# Editing a minibinder against a Halomonas fimbrial protein

An exposed isoleucine stood out among the serines and threonines on the strands of the target, a Csu type fimbrial protein from Halomonas. A 94-residue minibinder laid two helices over this spot. The structures and binding effects described here were all predicted by computer, and none was measured.

Target sequence: MSVVSPSGTCASGTCRLAIPTSHRPLRWLVGGALALAAGATQAQCSVSASGLDFAGYDVFSAAHNDSTATITVICSETTEYSLALSSANGSPQQPLLSSSIDTLDYQLHQDAARSSVWGEGSFALSSSTDGTEEHTVYGRIPAGQNVRVGNYTDIITVTLEF

Starting binder sequence: MRLYEEEREFLKIILSLAERDLEDLKENPDNEELVKYIKKKMKIILRALMEKAPGDPDLVDKLEKDYKQVSSANSEELIEFLENMIREFRKELQ

A model of the two together, with the target as the first chain:
Amino acid sequence: MSVVSPSGTCASGTCRLAIPTSHRPLRWLVGGALALAAGATQAQCSVSASGLDFAGYDVFSAAHNDSTATITVICSETTEYSLALSSANGSPQQPLLSSSIDTLDYQLHQDAARSSVWGEGSFALSSSTDGTEEHTVYGRIPAGQNVRVGNYTDIITVTLEF
Amino acid sequence: MRLYEEEREFLKIILSLAERDLEDLKENPDNEELVKYIKKKMKIILRALMEKAPGDPDLVDKLEKDYKQVSSANSEELIEFLENMIREFRKELQ
């Protein structure tokens, strides 16, 4: 029996986060008759995340390999924001865990039923908070993938826009 | 504390939120719903800080103690906790 051990943590326990420095990108948010004027030099929101760790993947198992991670948004004032996830090894809505010689498909979801993909653009999560908000990332490695034994990893970048 | 620029911004945001919550609590110290709400926010913040400190077991131990203290705090104890945390963060950000 081949046992695949994905170490698909979210970047070794550190999700490097691109945090806007209180400016919206001018190119895509031209809704603003409002002040694209000098954003404050201080960020009003920050994000952190736990790792996403899948247990060993059994290529003979009929069950999906599911796991979760937590993304926390902390804002000093009431803020509407979006959270996008991107995969280093795959594409935004088609993430991959990679070893030196093989790949293992997985997916990230916004909901426990795993029916809403979490990615970029229209697949980003939109929310608001008046201080703190926690969001659960629902991960799945689908059953039935025949892959070589190895150490499978990916790096997920969490992007907070507000 | 060993602070990179991103960690400094994170602490500044927490400091601003804590200062707002402390002011609200001092103006309404008998409001039980406000106490519960602020405790919930502080517990989330403390967990987020633990996530950023996995390589520092002494800091993790301190944050776990802070979490327990907040969890059992009454209004006066929560005020004191916030005042201490604000003081510590201001010192770190100097």
């Amino acid at each position: 029996m081949s046992v695949v051990s994905p170490s698909g943590t979210c970047a070794s326990g550190t999700c490097r986060l691109a945090i806007p420095t209180s400016h919206r990108p001018l190119r895509w948010l031209v809704g603003g008759a409002l002040a694209l004027a000098a954003g404050a030099t201080q960020a009003q929101c920050s994000v952190s995340a736990s790792g996403l760790d899948f247990a060993g993947y059994d290529v003979f198992s009929a069950a999906h390999n599911d796991s979760t991670a937590t993304i926390t948004v902390i804002c000093s004032e009431t803020t509407e924001y979006s959270l996008a996830l991107s995969s280093a090894n795959g594409s935004p809505q088609q993430p991959l865990l990679s070893s030196s010689i093989d790949t293992l498909d997985y997916q990230l979801h916004q909901d426990a039923a795993r029916s809403s993909v979490w990615g970029e653009g229209s697949f980003a999560l939109s929310s608001s908070t008046d201080g703190t908000e926690e969001h659960t990332v629902y991960g799945r490695i689908p059953a039935g993938q025949n892959v070589r034994v190895g150490n499978y990893t990916d790096i997920i970048t969490v992007t907070l826009e507000f | 504390m060993r602070l990179y620029e991103e960690e400094r911004e994170f602490l500044k945001i927490i400091l601003s939120l804590a200062e707002r919550d402390l002011e609200d609590l001092k103006e309404n110290p008998d409001n039980e719903e406000l106490v519960k709400y602020i405790k919930k926010k502080m517990k989330i913040i403390l967990r987020a800080l633990m996530e950023k400190a996995p390589g520092d077991p002494d800091l993790v131990d301190k944050l776990e103690k802070d979490y327990k203290q907040v969890s059992s705090a009454n209004s006066e104890e929560l005020i004191e906790f916030l005042e201490n945390m604000i003081r510590e963060f201001r010192k770190e950000l100097q």

That isoleucine was target I74. The binder's first helix covered it and the neighboring strand, while the second reached the target's acidic D130 and E134. Each step edited the parent sequence, meaning the best binder up to that point.

## Step 1: E6->K/K41->E

Binder E6, in helix 1, grazed target L17, while K41, in helix 2, lay against target G131 and T132. Reversing both charges was predicted to be very damaging. No reliable binding pose emerged, perhaps because target D130 repelled the new glutamate, though either edit could have been responsible.

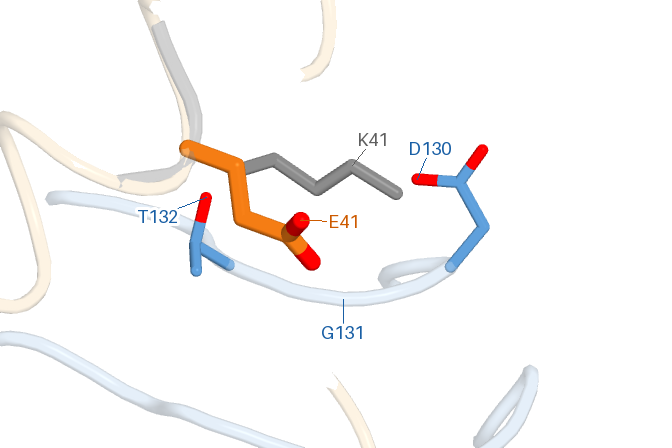
K41->E is shown near target D130, G131 and T132, with the old side chain gray, the new one orange and the target residues blue. Throughout, dashed lines are the polar contacts of just the one model drawn; the discussion ignores those that don't recur across predictions.

## Step 2: L17->M/K41->R/R47->K

Binder L17 touched target G131, K41 touched target G131 and T132, and R47 formed a salt bridge with target E134. Predicted binding was far weaker, and the binder could not be placed with confidence. Every charge was preserved, so side-chain shape or reach probably mattered.

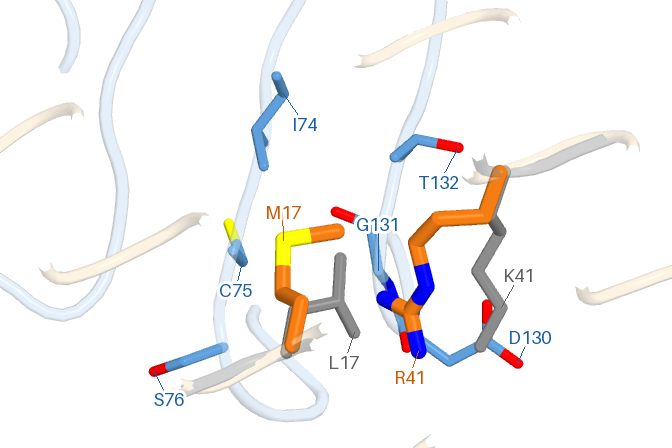
L17->M and K41->R appear beside target I74, S76 and D130 through T132.

## Step 3: R20->H/R47->Y

Binder R20 hydrogen-bonded to the target backbone at S76 and D130, and R47 paired with target E134. Replacing both arginines was expected to hurt badly. The pose became uncertain, plausibly because neither ring could reproduce arginine's long reach and dependable positive charge.

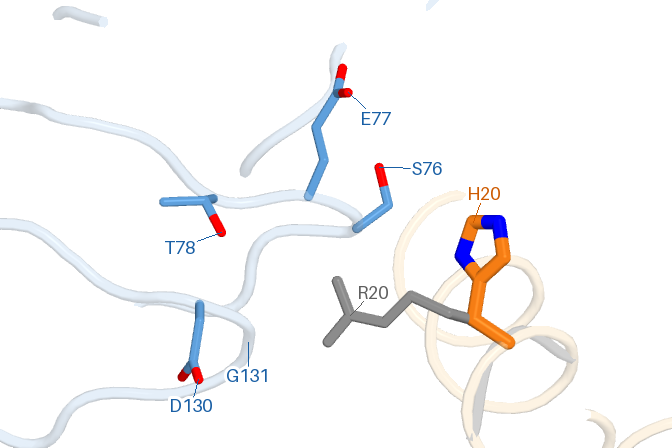
R20->H is drawn with target S76, E77, T78 and D130.

## Step 4: I13->W/A48->K

Binder I13 nestled against target A43 through S46 and I74 through S76, whereas A48 only brushed target S48, T72 and I74. The pair was computed to be strongly unfavorable. No convincing complex formed, and the likely explanation was crowding, since both edits added bulk near target I74.

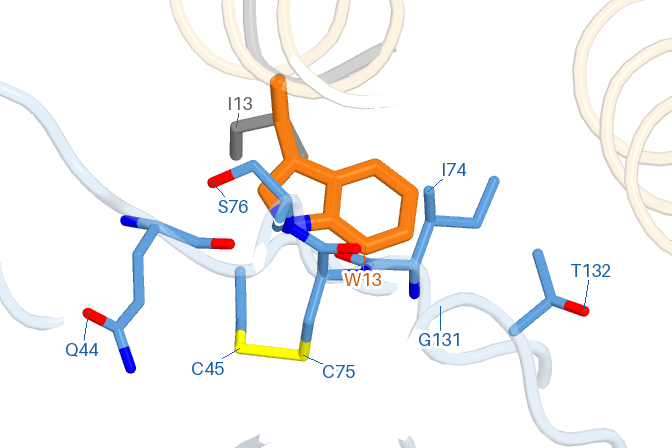
I13->W appears among target Q44, C45, I74, C75 and S76.

## Step 5: L17->I/I44->Q

Binder L17 rested on target G131, and I44 on target T132 and E134. Predicted binding was weaker, with no dependable pose to inspect. Moving the branch point at position 17, or putting a longer polar chain at 44, may have loosened the fit.

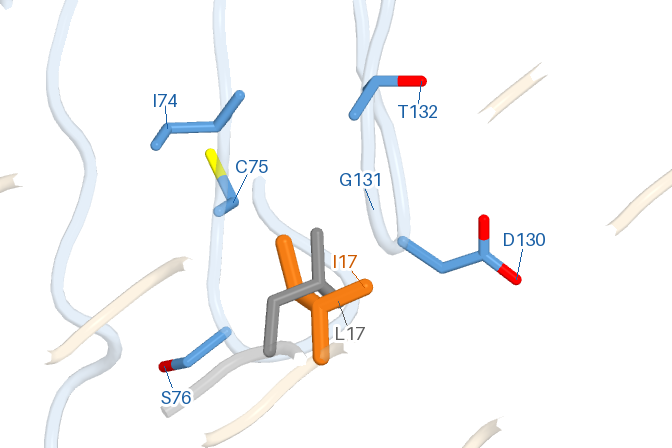
L17->I is shown with target I74, S76 and G131.

## Step 6: I14->L/I44->A

Binder I14 leaned on target I74, while I44 covered target T132 and E134. These edits were predicted to be severely damaging and left the docking unresolved. Alanine probably gave up useful contact surface, and leucine may have fitted differently despite matching isoleucine in size.

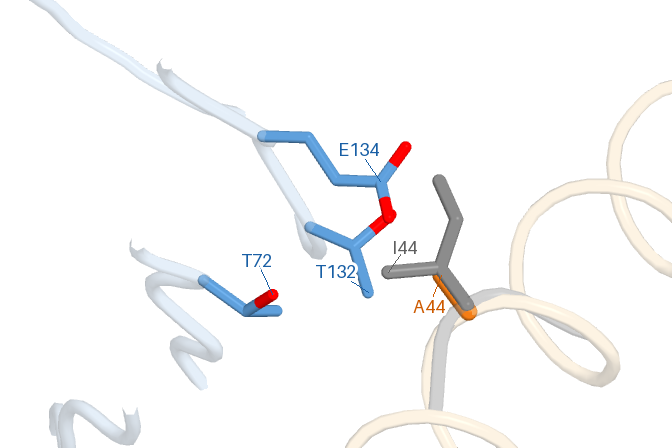
I44->A is drawn beside target T72, T132 and E134.

## Step 7: F10->Y/R20->S

The ring of binder F10 sat against target S46 and I74, and R20 held the target backbone at S76 and D130. The change was expected to hurt greatly. No trustworthy pose remained. Serine was presumably too short to make arginine's bonds, and tyrosine's hydroxyl may have been costly to bury.

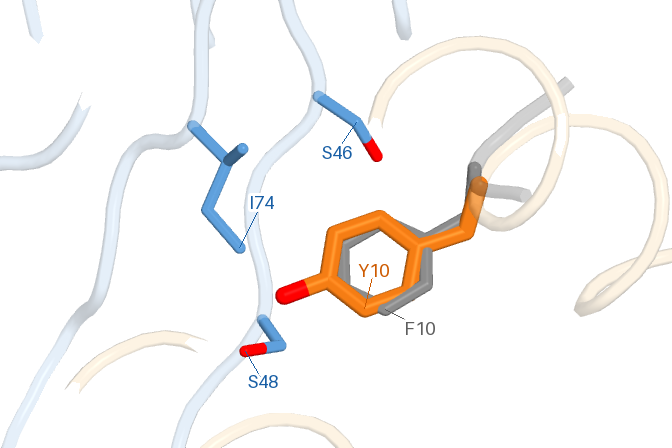
F10->Y appears with target S46, S48 and I74.

## Step 8: L17->F/E51->D

Binder L17 contacted target G131, and E51 met target S50. Predicted binding was much weaker, and the binder's placement was unclear. Because glycine offers only backbone to lean against, a rigid ring at position 17 may have propped the helix away from the surface.

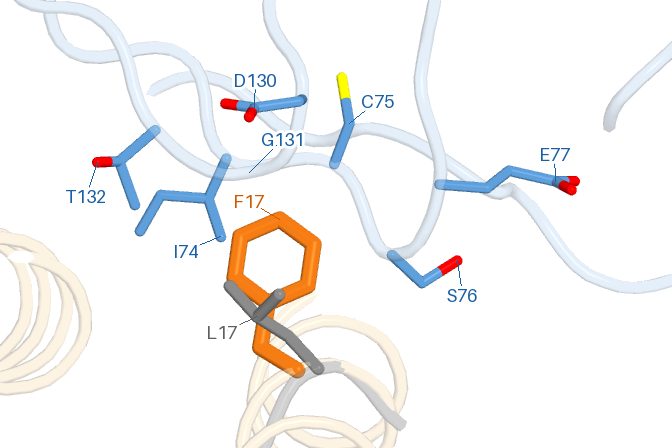
L17->F is shown near target S76, E77, D130 and G131.

## Step 9: L17->Q/R20->Q

Binder L17 lay on target G131, a helical turn from R20 and its bonds to the backbone of target S76 and D130. Two glutamines were computed to be unfavorable. They gave no reliable pose, possibly because a nonpolar contact and a charged hydrogen-bond donor disappeared together.

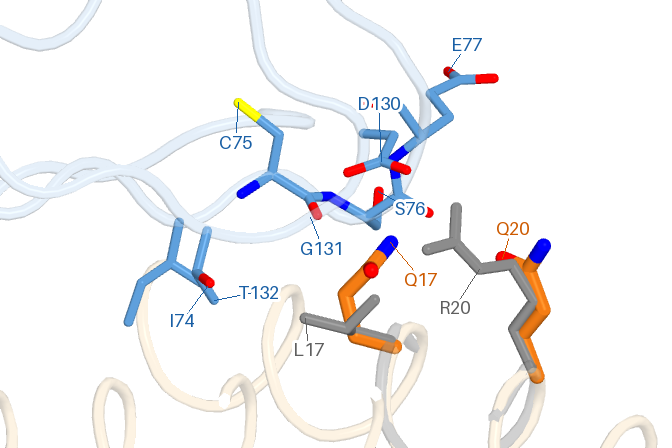
L17->Q and R20->Q are drawn with target S76, D130 and G131.

## Step 10: I44->L/I45->L

Binder I44 touched target T132 and E134, and I45 spanned target I74 and T132. Switching both to leucine was predicted to be highly damaging, with no well-defined complex. Isoleucine branches at the beta carbon, next to the backbone, and that shape may have suited the strand surface better. The starting design was still the parent sequence.

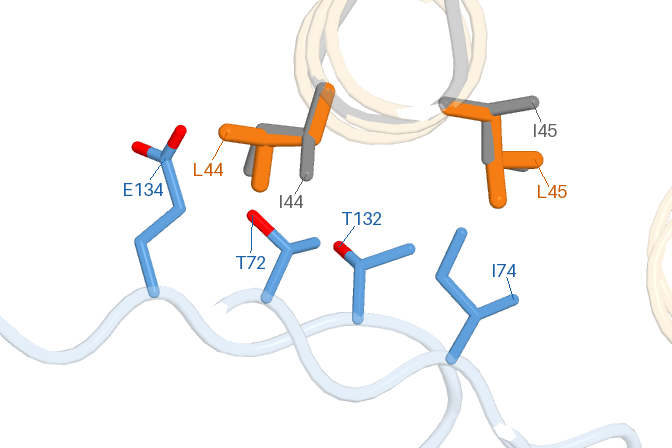
I44->L and I45->L appear against target T72, I74, T132 and E134.

## Step 11: E6->Q/A48->V

Binder E6 made only glancing contact with target L17, as A48 did with target S48, T72 and I74. The pair was expected to help, and both edits entered the parent sequence.

Binder Q6 had no lasting target contact, but V48 settled onto target T72 and I74. Valine probably filled a small gap that could not accommodate the lysine of step 4, although its effect was not separated from that of Q6.

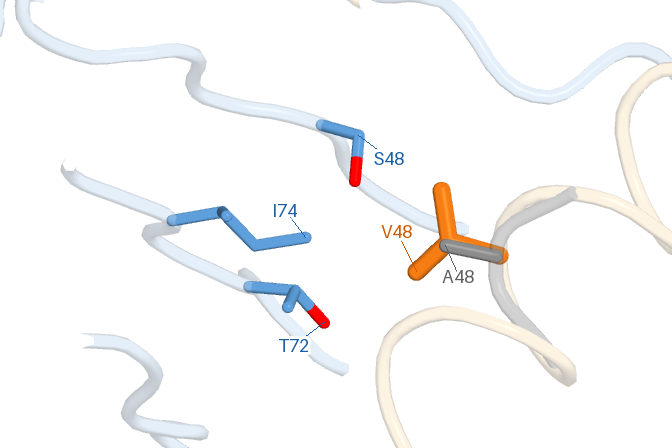
A48->V is shown with target S48, T72 and I74.

## Step 12: R20->F/K41->R/R47->K

Binder R20 bonded to the backbone of target S76 and D130, K41 lay along target G131 and T132, and R47 bridged to target E134. The combination was computed to be very unfavorable and was dropped.

The binder adopted a different pose. Its F20 met target R148, its R41 bonded to the backbone of target V147 and touched V149, and its K47 found no steady partner. Losing the two original arginines may have released it from the site.

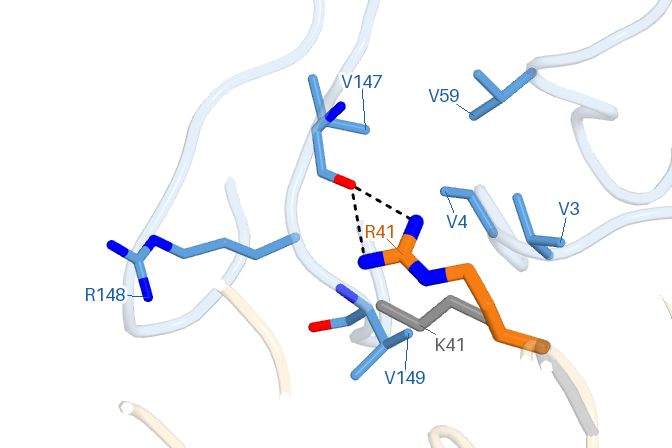
K41->R is drawn near target V147, R148 and V149.

## Step 13: K41->R/I44->T

Binder K41 rested against target G131 and T132, and I44 against target T132 and E134. Predicted binding was stronger, and this variant became the parent sequence.

Binder R41 kept the lysine's contacts and added a salt bridge to target D130. T44 retained both of its partners, though binder I45 lost touch with target I74. The new bridge plausibly contributed, while threonine preserved the beta branch that glutamine, alanine and leucine lacked. The setbacks with K41->R in steps 2 and 12 may therefore have come from its companion edits, which included R47->K both times.

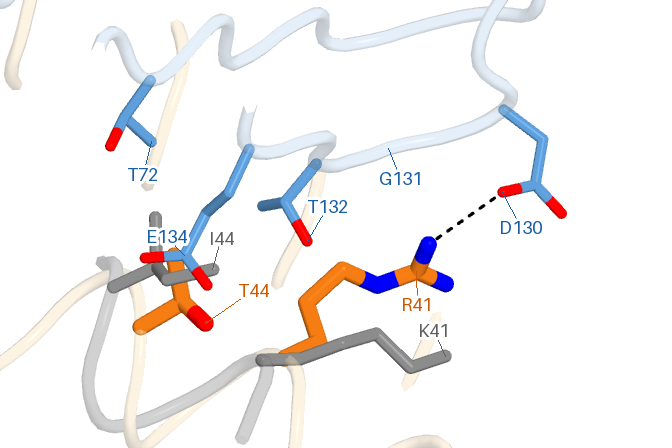
K41->R and I44->T appear with target D130, G131, T132 and E134.

## Step 14: F10->Y/E51->P

Binder F10 covered target S46 and I74, while E51 now touched target S7. The edits were expected to hurt severely and were discarded. No pose was credible. Proline may have disrupted helix 2, and tyrosine again came under suspicion, though it was never tried alone.

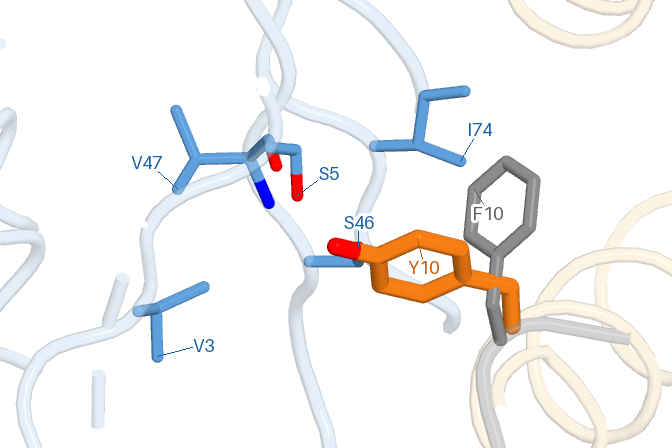
F10->Y is shown beside target S46, V47 and I74.

## Step 15: E9->R/R41->Y/E51->K

Binder E9 skimmed target T41, and E51 contacted target S7. Binder R41 paired with target D130 while lying over G131 and T132. Predicted binding was far weaker, so the parent sequence stood. The docking became uncertain, possibly from loss of the salt bridge, although the two charge reversals could also have mattered.

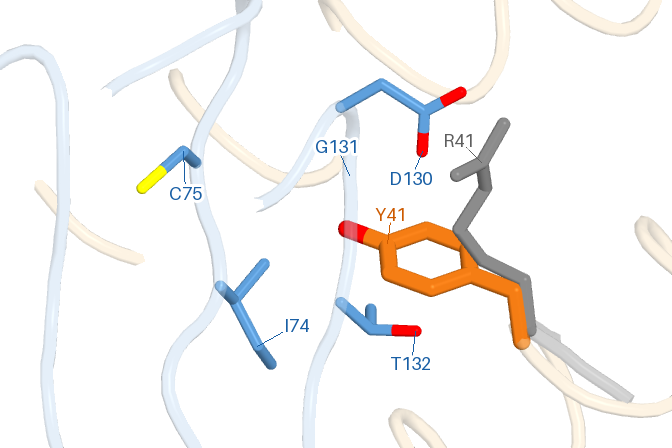
R41->Y is drawn with target D130, G131 and T132.

## Step 16: I13->V/Y37->K/K43->R

Binder I13 touched target Q44 through S46 and I74 through S76. Binder Y37 leaned on target D130 and hydrogen-bonded to it, while K43 had no regular target partner. This set was predicted to be advantageous, and all three edits were carried forward.

The pose shifted. Binder V13 kept the isoleucine's contacts except target S76, K37 formed a salt bridge with target D130, and R43 stayed uninvolved. Binder F10, I14 and L17 gained contacts with target S48, I74 and S76, respectively, while T44 left target T132 and V48 left target I74. The added charge pair, or a snugger seat for helix 1 around the smaller valine, could have explained the gain.

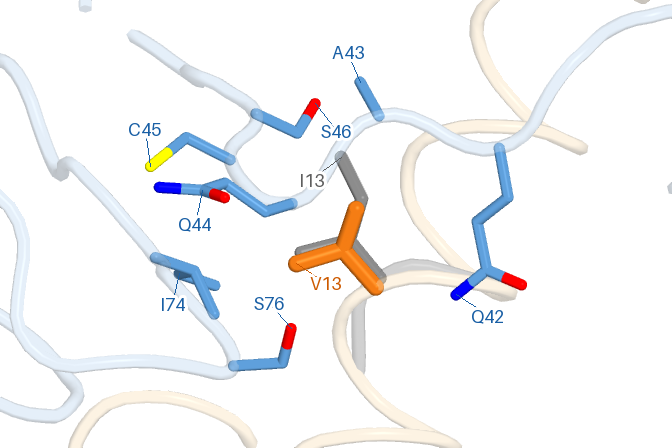
I13->V appears among target Q44, C45, S46, I74 and S76.

## Step 17: K12->L/S16->Y/A53->E

Binder K12 touched target Q42 and shared a backbone hydrogen bond with it. Binder S16 also bonded to Q42, while A53, in a loop, made no steady target contact. The edits were predicted to be tolerated, with binding about unchanged, and the parent sequence was kept.

In a shifted pose, binder L12 grazed target A43, Y16 rested on it, and R41 gained a bond to the backbone of target D130. These contacts may have offset those lost at Q42.

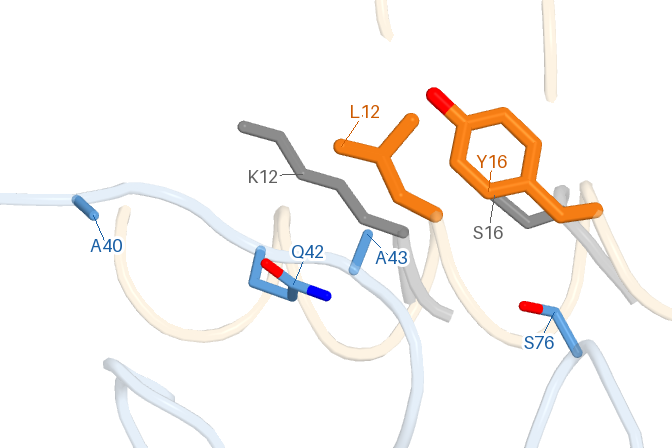
S16->Y and K12->L are shown with target A40, Q42, A43 and S76.

## Step 18: R2->L/V13->M/E51->F

Binder R2, in a loop, had no persistent target contact. V13 sat against target Q44 through S46, I74 and C75, and E51 just reached target S50. The trio was computed to be unfavorable and was not retained.

The pose moved, with binder M13 on target C45 and I74 through S76, and F51 brushing target A49. Binder T44 and V48 regained target T132 and I74, but F10 lost target S48 and R20 lost its bond to target S76. The longer methionine may have displaced helix 1.

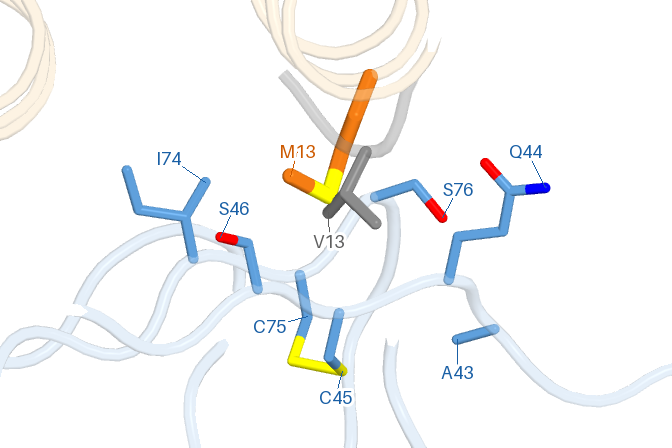
V13->M is drawn with target A43 through S46 and I74 through S76.

## The resulting design

The best design came from step 16 and carried E6->Q/I13->V/Y37->K/K41->R/K43->R/I44->T/A48->V. Its predicted binding was far stronger than that of the start, and its interface was modelled with confidence.

Final binder sequence: MRLYEQEREFLKVILSLAERDLEDLKENPDNEELVKKIKKRMRTILRVLMEKAPGDPDLVDKLEKDYKQVSSANSEELIEFLENMIREFRKELQ

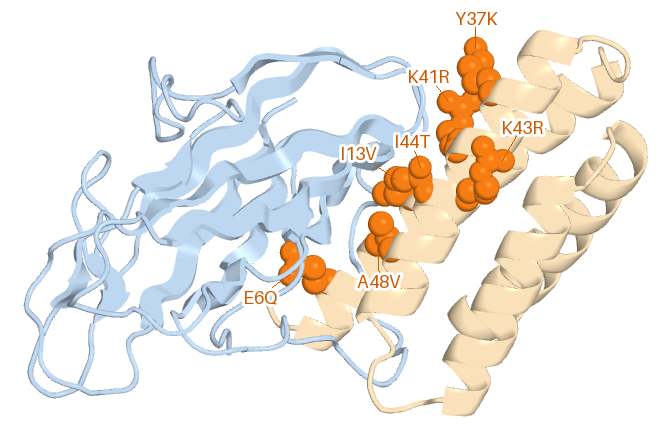
The whole final complex is shown with the target pale blue, the binder pale orange and the side chains that differ from the start as orange spheres.

## What this target wanted from a binder

The predictions favored closely fitted nonpolar side chains around target I74 and its neighbors: phenylalanine at binder position 10, valine at 13 and 48, isoleucine at 14 and 45, and leucine at 17. Position 44 did best with a beta-branched residue.

Around that center, they favored long, positively charged side chains. Binder K37 and R41 paired with target D130, R47 paired with target E134, and R20 reached the target backbone at S76 and D130. Binder positions 12 and 16 appeared more forgiving.

The predictions argued against bulky residues at binder positions 13 and 48, tyrosine at 10, an acidic or aromatic residue at 41, and replacement of L17, R20 or R47. Even exchanges between leucine and isoleucine deserved caution. Because every step combined edits, these preferences remained inferences from the overall pattern.